Q: How does a minibinder hold a surface that mixes acidic side chains, nonpolar patches and exposed loop backbone? That is the problem posed by this site on an RNA-binding protein from Rothia.

The target sequence is: MEPHVQNYWKRFLGASGLSLTTDCYGAFSFGSNPNQVAHLLSLILAGDKTATSSAVIEYEATKTPMPERGSLSILLDGYGQPGCIIETHAVQKLPFSEMNFALCSKEGEDDNLKSWQTKHLKFFKEIAQEFGQEFTDQSEIIFEEFRVIYSS

The starting binder is: MLVPAKQEYERDGYLIELEYLPDDISPRYADARLRLIKGDAVQVSPHRIPVDPADDPASGRISIESLRRMRARAAVEVRRAGLLGFPFPD

Folding the sequences together gives this model.
């Protein structure tokens, strides 16, 4: 973790009264290019994006621990500067085919379920293919809901 | 079975540089710093991996398991970059 990101985490711990040994699940961005990252971060800060989805295969194949209720993460902007800290407050595992608009609308990125499905199916198929697996409508995803708890 | 904490290789037209960075703030995790390079374009991203008890980053060496985790994450990020068009258009 870069020193400026570590300093942000320490300021958060000091401001919140949390132990210095409090776990940081990760420091990352939503999105891929700086403009998309800035846009998605602005949605999060405004409360318009409160969820994200990921494929179970990604966690299994990379040996990455899944986020849990209470996980704390630093969200970075498109230039690697901290923008906020989020807390995961709900995690559910479901088949891709069981996504609905009531859930995926919380991700703030799609006007309808079909838009969400098209975009995510393409992405999840690529991840599964990297590890010699097939992603289908029955493949499991993680739907994670979060809230901003620190934004200075 | 310790390997270098810094790795460099090519994949799918990208030069990949991986570095294991211990984290004093969160001692149960390390930062797998990924540099994804194509031409003059560089994308740098941190990725958290669990610390393996066999890791010895003070000597510049880590376990094979930590290397596998870093490389698996890099493989995902190479796929992600290709889908999203890195290097990004102006």
């Amino acid at each position: 973790m870069e020193p400026h990101v570590q300093n942000y985490w320490k300021r958060f711990l000091g401001a919140s009264g949390l132990s210095l040994t409090t776990d940081c699940y990760g420091a990352f961005s939503f999105g891929s290019n700086p403009n998309q990252v800035a846009h998605l971060l602005s949605l999060i800060l405004a409360g318009d994006k409160t969820a994200t989805s990921s494929a179970v295969i990604e966690y299994e194949a990379t040996k990455t621990p899944m986020p849990e209720r209470g996980s704390l993460s630093i969200l970075l902007d498109g230039y690697g500067q901290p923008g906020c800290i989020i807390e995961t407050h709900a995690v559910q595992k479901l088949p891709f085919s069981e996504m609905n608009f009531a859930l995926c609308s919380k991700e703030g990125e799609d006007d309808n379920l079909k838009s969400w499905q098209t975009k995510h199916l393409k992405f999840f198929k690529e991840i599964a293919q990297e590890f010699g697996q097939e992603f289908t409508d029955q493949s499991e995803i993680i739907f994670e809901e979060f809230r901003v708890i620190y934004s200075s | 079975m310790l390997v270098p904490a810094k790795q460099e290789y090519e994949r799918d037209g990208y030069l990949i540089e991986l570095e294991y960075l211990p984290d004093d703030i969160s001692p149960r995790y390390a930062d797998a710093r990924l540099r994804l390079i194509k031409g003059d374009a560089v994308q740098v991203s941190p990725h958290r991996i669990p610390v393996d008890p066999a890791d010895d980053p003070a000597s510049g060496r880590i376990s094979i398991e930590s290397l596998r985790r870093m490389r698996a994450r890099a493989a995902v990020e190479v796929r992600r970059a290709g889908l999203l068009g890195f290097p990004f258009p102006d």

A: It has to repay the cost of displacing water by pairing polar groups and fitting nonpolar ones together. Every structure and outcome here is a computed prediction, with no experimental measurement behind it. Each trial alters the best binder so far, the incumbent, and is compared with it.

Q: Briefly, what does S to Y at position 26 do to binding? This loop serine hydrogen-bonds to the backbone of target C24.

A: It impairs predicted binding, so serine stays. The variant has no reliable pose, but tyrosine may be too large to keep that bond.

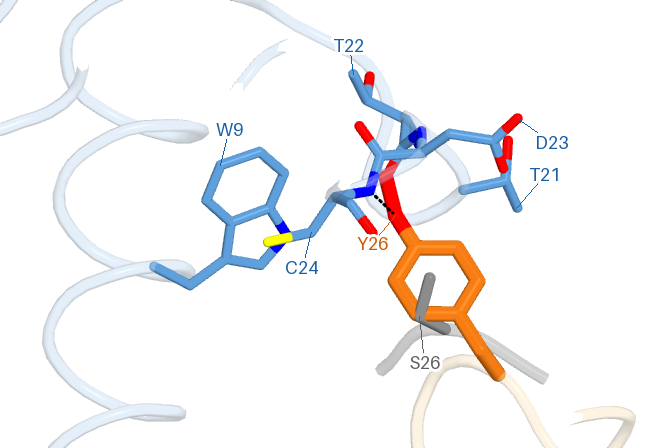
S to Y at position 26, with the old side chain gray, the new one orange, and target W9, T21, T22, D23 and C24 blue. Only one of the repeated predictions is pictured each time, with dashes for its possible hydrogen bonds; the text follows the consensus of the predictions, so the two can differ.

Q: Explain what R to L at position 11 does. This strand arginine forms a salt bridge with target E130.

A: It greatly weakens modelled binding and is dropped. The binder can no longer be placed with confidence, which suggests that the charge pair helps anchor it.

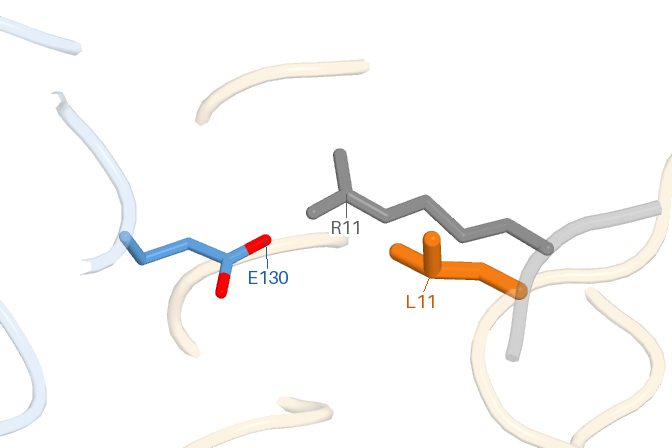
R to L at position 11, beside target E130.

Q: Does P to S at position 53, a loop site with no stable target contact, outperform the incumbent?

A: No, the predictions are on par, so proline remains. Serine makes no lasting contact either, and binder R48 leaves target G26 at no apparent cost.

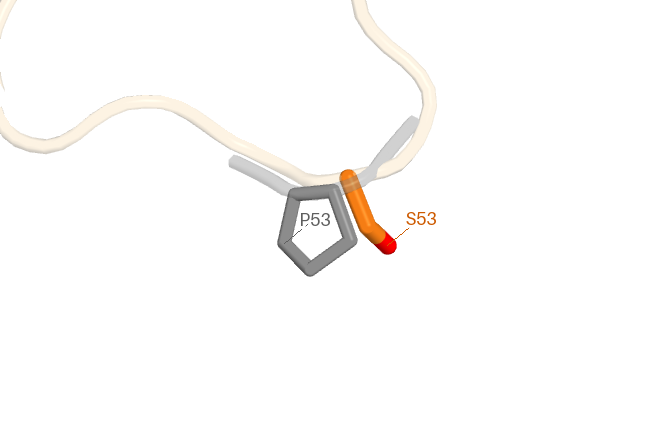
P to S at position 53, with no target residue close enough to draw.

Q: Before I order P to Y at position 46, does it hurt binding? This strand proline only grazes target A27 and L76.

A: No, it is predicted to help greatly, and this becomes the incumbent. Tyrosine lies against target M1, E2, A27 and L76, hydrogen-bonds to E2, and pairs backbone to backbone with A27. The pose shifts: among other changes, binder Q43 bonds to the backbone of target G31, while binder R28 loses its salt bridge to target D23. The gain plausibly comes from both the ring and a backbone NH, which proline lacks.

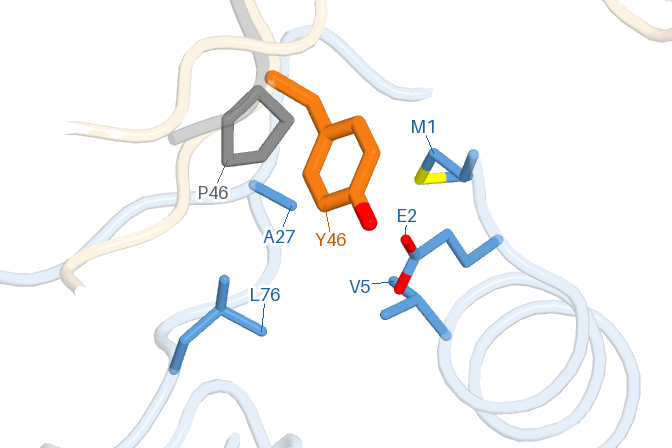
P to Y at position 46, among target M1, E2, V5, A27 and L76.

Q: Does A to M at position 72 reduce binding? This helix alanine rests on target T62 and F131.

A: No, computed binding holds, though the substitution is not kept. Methionine also reaches target A61, which seems to add little.

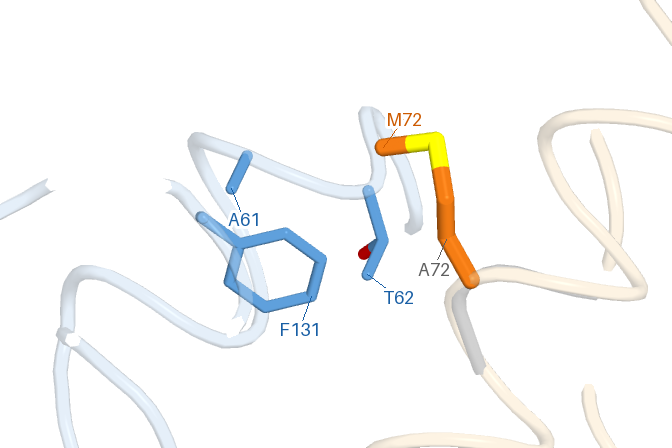
A to M at position 72, near target A61, T62 and F131.

Q: In brief, what about Y to A at position 46, where tyrosine engages target M1, E2, A27 and L76?

A: Predicted binding falls, so tyrosine stays. Alanine keeps only the backbone bond to target A27, implying that the tyrosine side chain makes its own contribution.

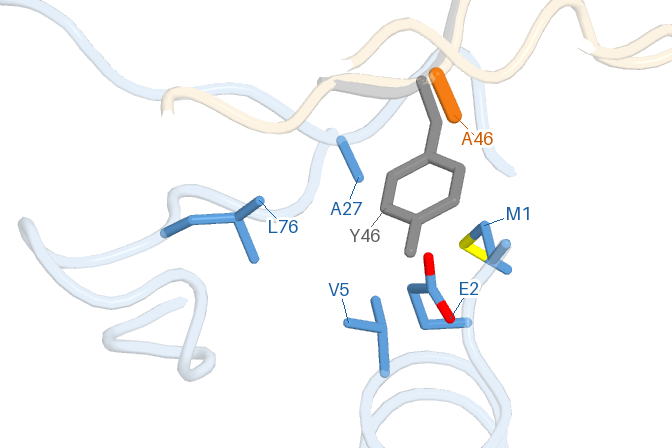
Y to A at position 46, with target M1, E2, V5, A27 and L76.

Q: Describe the effect of R to F at position 68, a helix site that just brushes target K63.

A: Modelled binding is essentially unchanged, and the incumbent stands. Phenylalanine settles against K63 and binder R69 bonds to that lysine's backbone, but binder Y46 loses its bond to target E2. These changes may offset each other.

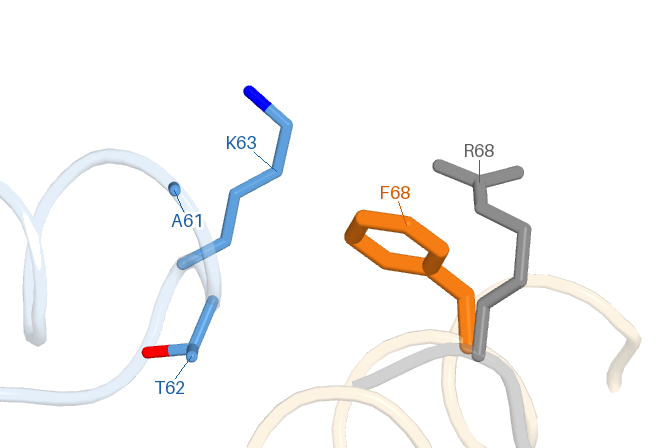
R to F at position 68, beside target A61, T62 and K63.

Q: Is it correct that V to A at position 76 beats the incumbent? This helix valine nestles against target E58, I127 and F131.

A: No, it is predicted to do far worse and is discarded. No dependable pose emerges, but alanine probably leaves a gap over that largely nonpolar patch.

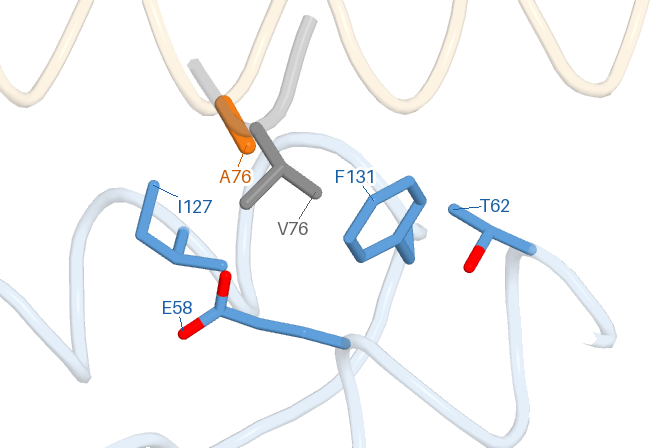
V to A at position 76, facing target E58, T62, I127 and F131.

Q: Before R to A at position 79 goes on my order sheet, does it hurt? This helix arginine forms salt bridges with target E126 and E130 and leans on I127.

A: Yes, predicted binding suffers badly, so it is not adopted. Alanine scarcely reaches target F123, E126 and I127. Charge and packing disappear together, so either loss could be responsible.

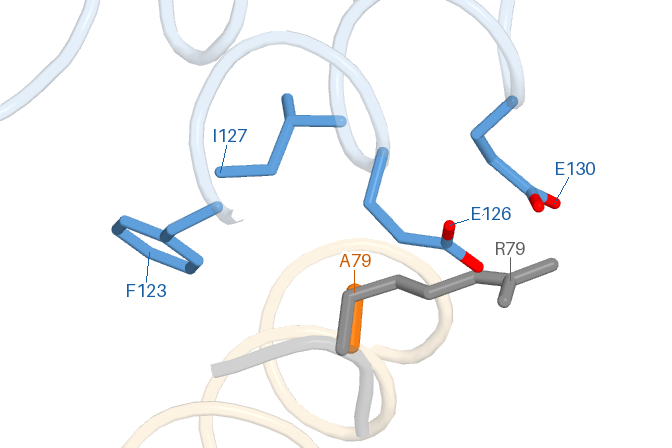
R to A at position 79, opposite target F123, E126, I127 and E130.

Q: Does R to L at position 79 reduce binding, starting from those same arginine contacts?

A: No, computed binding increases, making this the incumbent. Leucine fits against target F123, E126 and I127 without any salt bridge. Taken with alanine, this suggests that nonpolar bulk matters more here than charge.

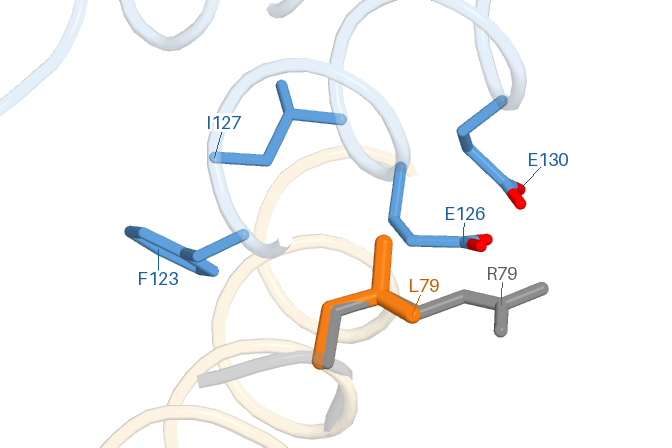
R to L at position 79, opposite target F123, E126, I127 and E130.

Q: In short, how does A to S at position 75 fare? This helix alanine touches target E130.

A: It has no appreciable predicted effect, and alanine stays. Serine keeps the contact and adds a hydrogen bond to E130, perhaps merely replacing bonds to water.

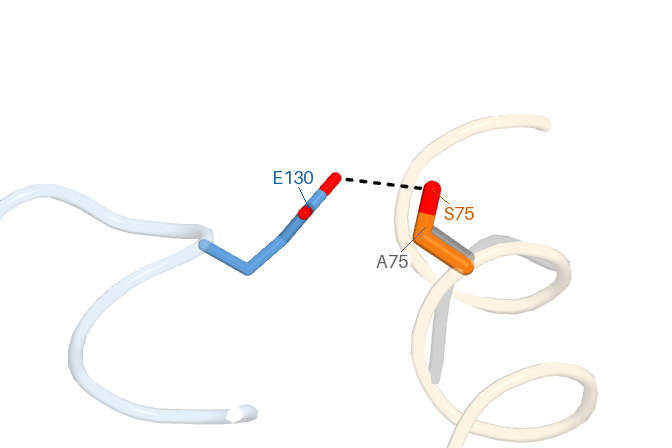
A to S at position 75, beside target E130.

Q: Explain what L to N at position 79 does, given that leucine covers target F123, E126 and I127.

A: It sharply impairs modelled binding, so leucine remains. Asparagine only skims target E126, I127 and E130. It is similar in size but polar, which supports a need for hydrocarbon here.

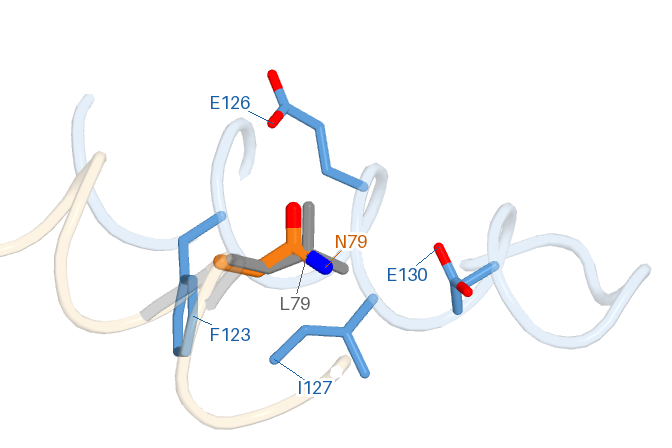
L to N at position 79, with target F123, E126, I127 and E130.

Q: Does Y to P at position 46 outperform the current incumbent? Tyrosine still contacts target M1, E2, A27 and L76.

A: No, it falls far behind in the predictions and is set aside. Proline hardly meets target A27 and F28, and the hydrogen bonds to E2 and A27 vanish. Losing the backbone pairing may explain why it costs more than alanine does.

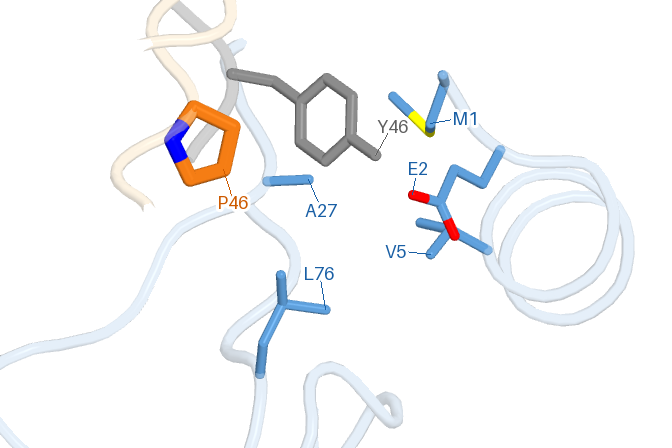
Y to P at position 46, near target M1, E2, V5, A27 and L76.

Q: Before I order D to W at position 31, would it hurt? This strand aspartate hydrogen-bonds to the backbone of target M1.

A: No, it is expected to help, and it joins the incumbent. Tryptophan spreads across target M1, C24, Y25 and G26. Nearby, binder Y46 gains a bond to the backbone of target E2 and leaves target L76. The broad ring likely offers more than the lost polar contact.

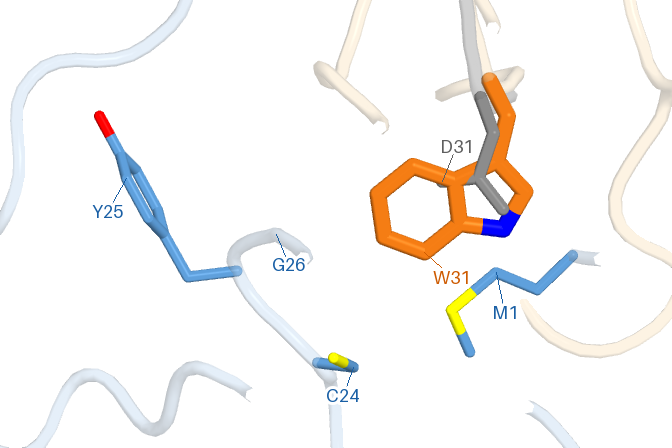
D to W at position 31, alongside target M1, C24, Y25 and G26.

Q: With that tryptophan present, does Y to P at position 46 reduce binding? Tyrosine now touches target M1 and A27 and bonds to E2 and A27.

A: Yes, predicted binding drops steeply, and tyrosine is retained. Proline rests on target A27 without hydrogen bonds, and binder S45 loses target F28. Tryptophan apparently cannot compensate.

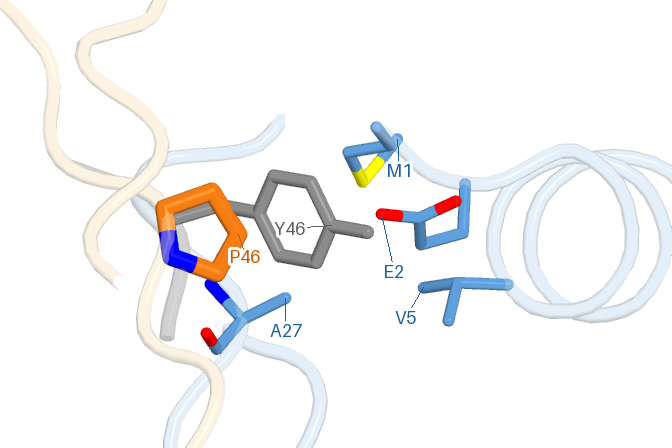
Y to P at position 46, with target M1, E2, V5 and A27.

Q: Briefly, what comes of R to H at position 69, where the helix lies against target K63?

A: Computed binding hardly changes, so arginine stays. Histidine meets the same lysine, suggesting that this contact does not require arginine.

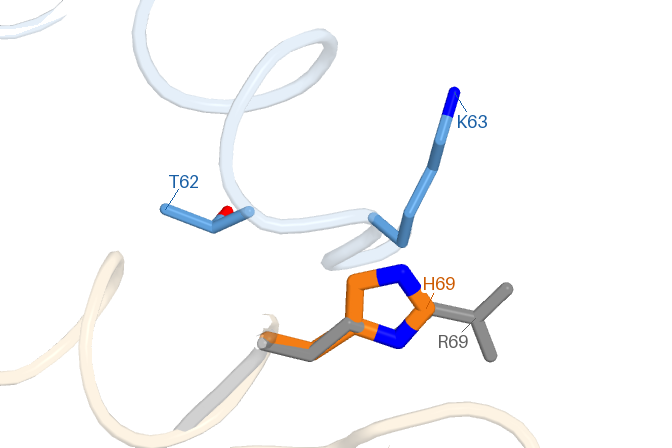
R to H at position 69, near target T62 and K63.

Q: Explain the effect of V to I at position 76, where valine contacts target E58, I127 and F131.

A: It leaves predicted binding about the same, and valine remains. Isoleucine keeps those partners, though binder R73 loses hydrogen bonds to target E58 and T62. Either branched side chain seems to cover the patch.

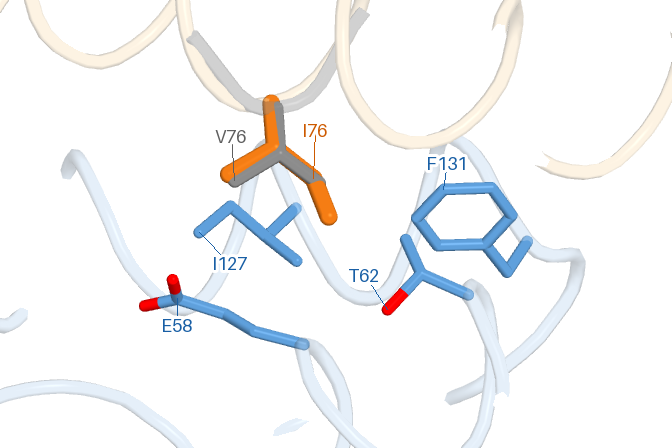
V to I at position 76, facing target E58, T62, I127 and F131.

Q: Is it fair to say that G to L at position 85 beats the incumbent? This loop glycine is only just within reach of target S32 and Q36.

A: No, they are modelled as comparable, so glycine stays. Leucine contacts target S32 and N33, but binder L79 and L84 lose target F123 and K119 respectively, possibly cancelling any gain.

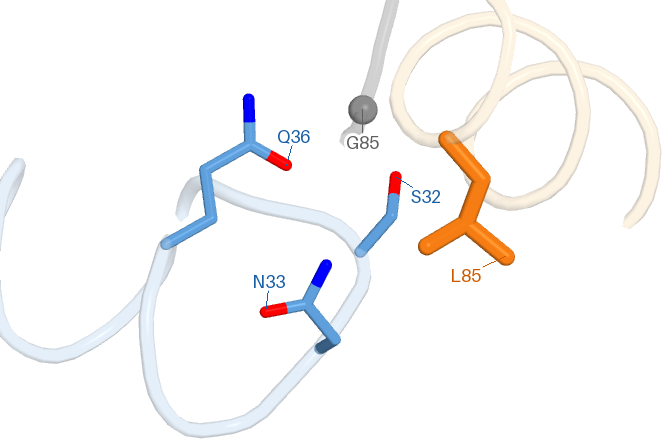
G to L at position 85, beside target S32, N33 and Q36.

Q: Which design is best overall?

A: The one combining P to Y at position 46, R to L at position 79 and D to W at position 31. It is predicted to bind far better than the start, with a confidently modelled interface.

Its sequence is: MLVPAKQEYERDGYLIELEYLPDDISPRYAWARLRLIKGDAVQVSYHRIPVDPADDPASGRISIESLRRMRARAAVEVLRAGLLGFPFPD

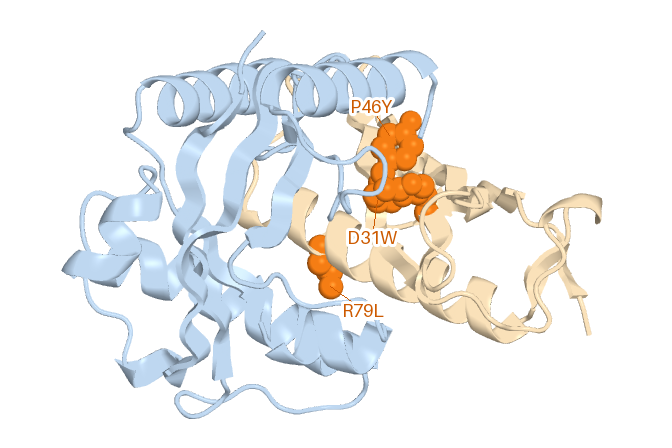
The final complex, with the target pale blue, the binder pale orange and side chains that differ from the start as orange spheres.

Q: What does this target want from a binder?

A: On the binder's strands, the predictions favor tryptophan at 31, over target M1 and C24 to G26, and tyrosine at 46, with its backbone paired to target A27. On the helix, they favor valine or isoleucine at 76 and leucine at 79, together covering target F123, I127 and F131. They also favor keeping arginine at 11 for target E130 and serine at 26 over tyrosine.

They argue against proline or alanine at 46, leucine at 11, alanine at 76, and alanine or asparagine at 79. Extra contacts at binder positions 68, 72, 75 and 85 bring no clear predicted benefit.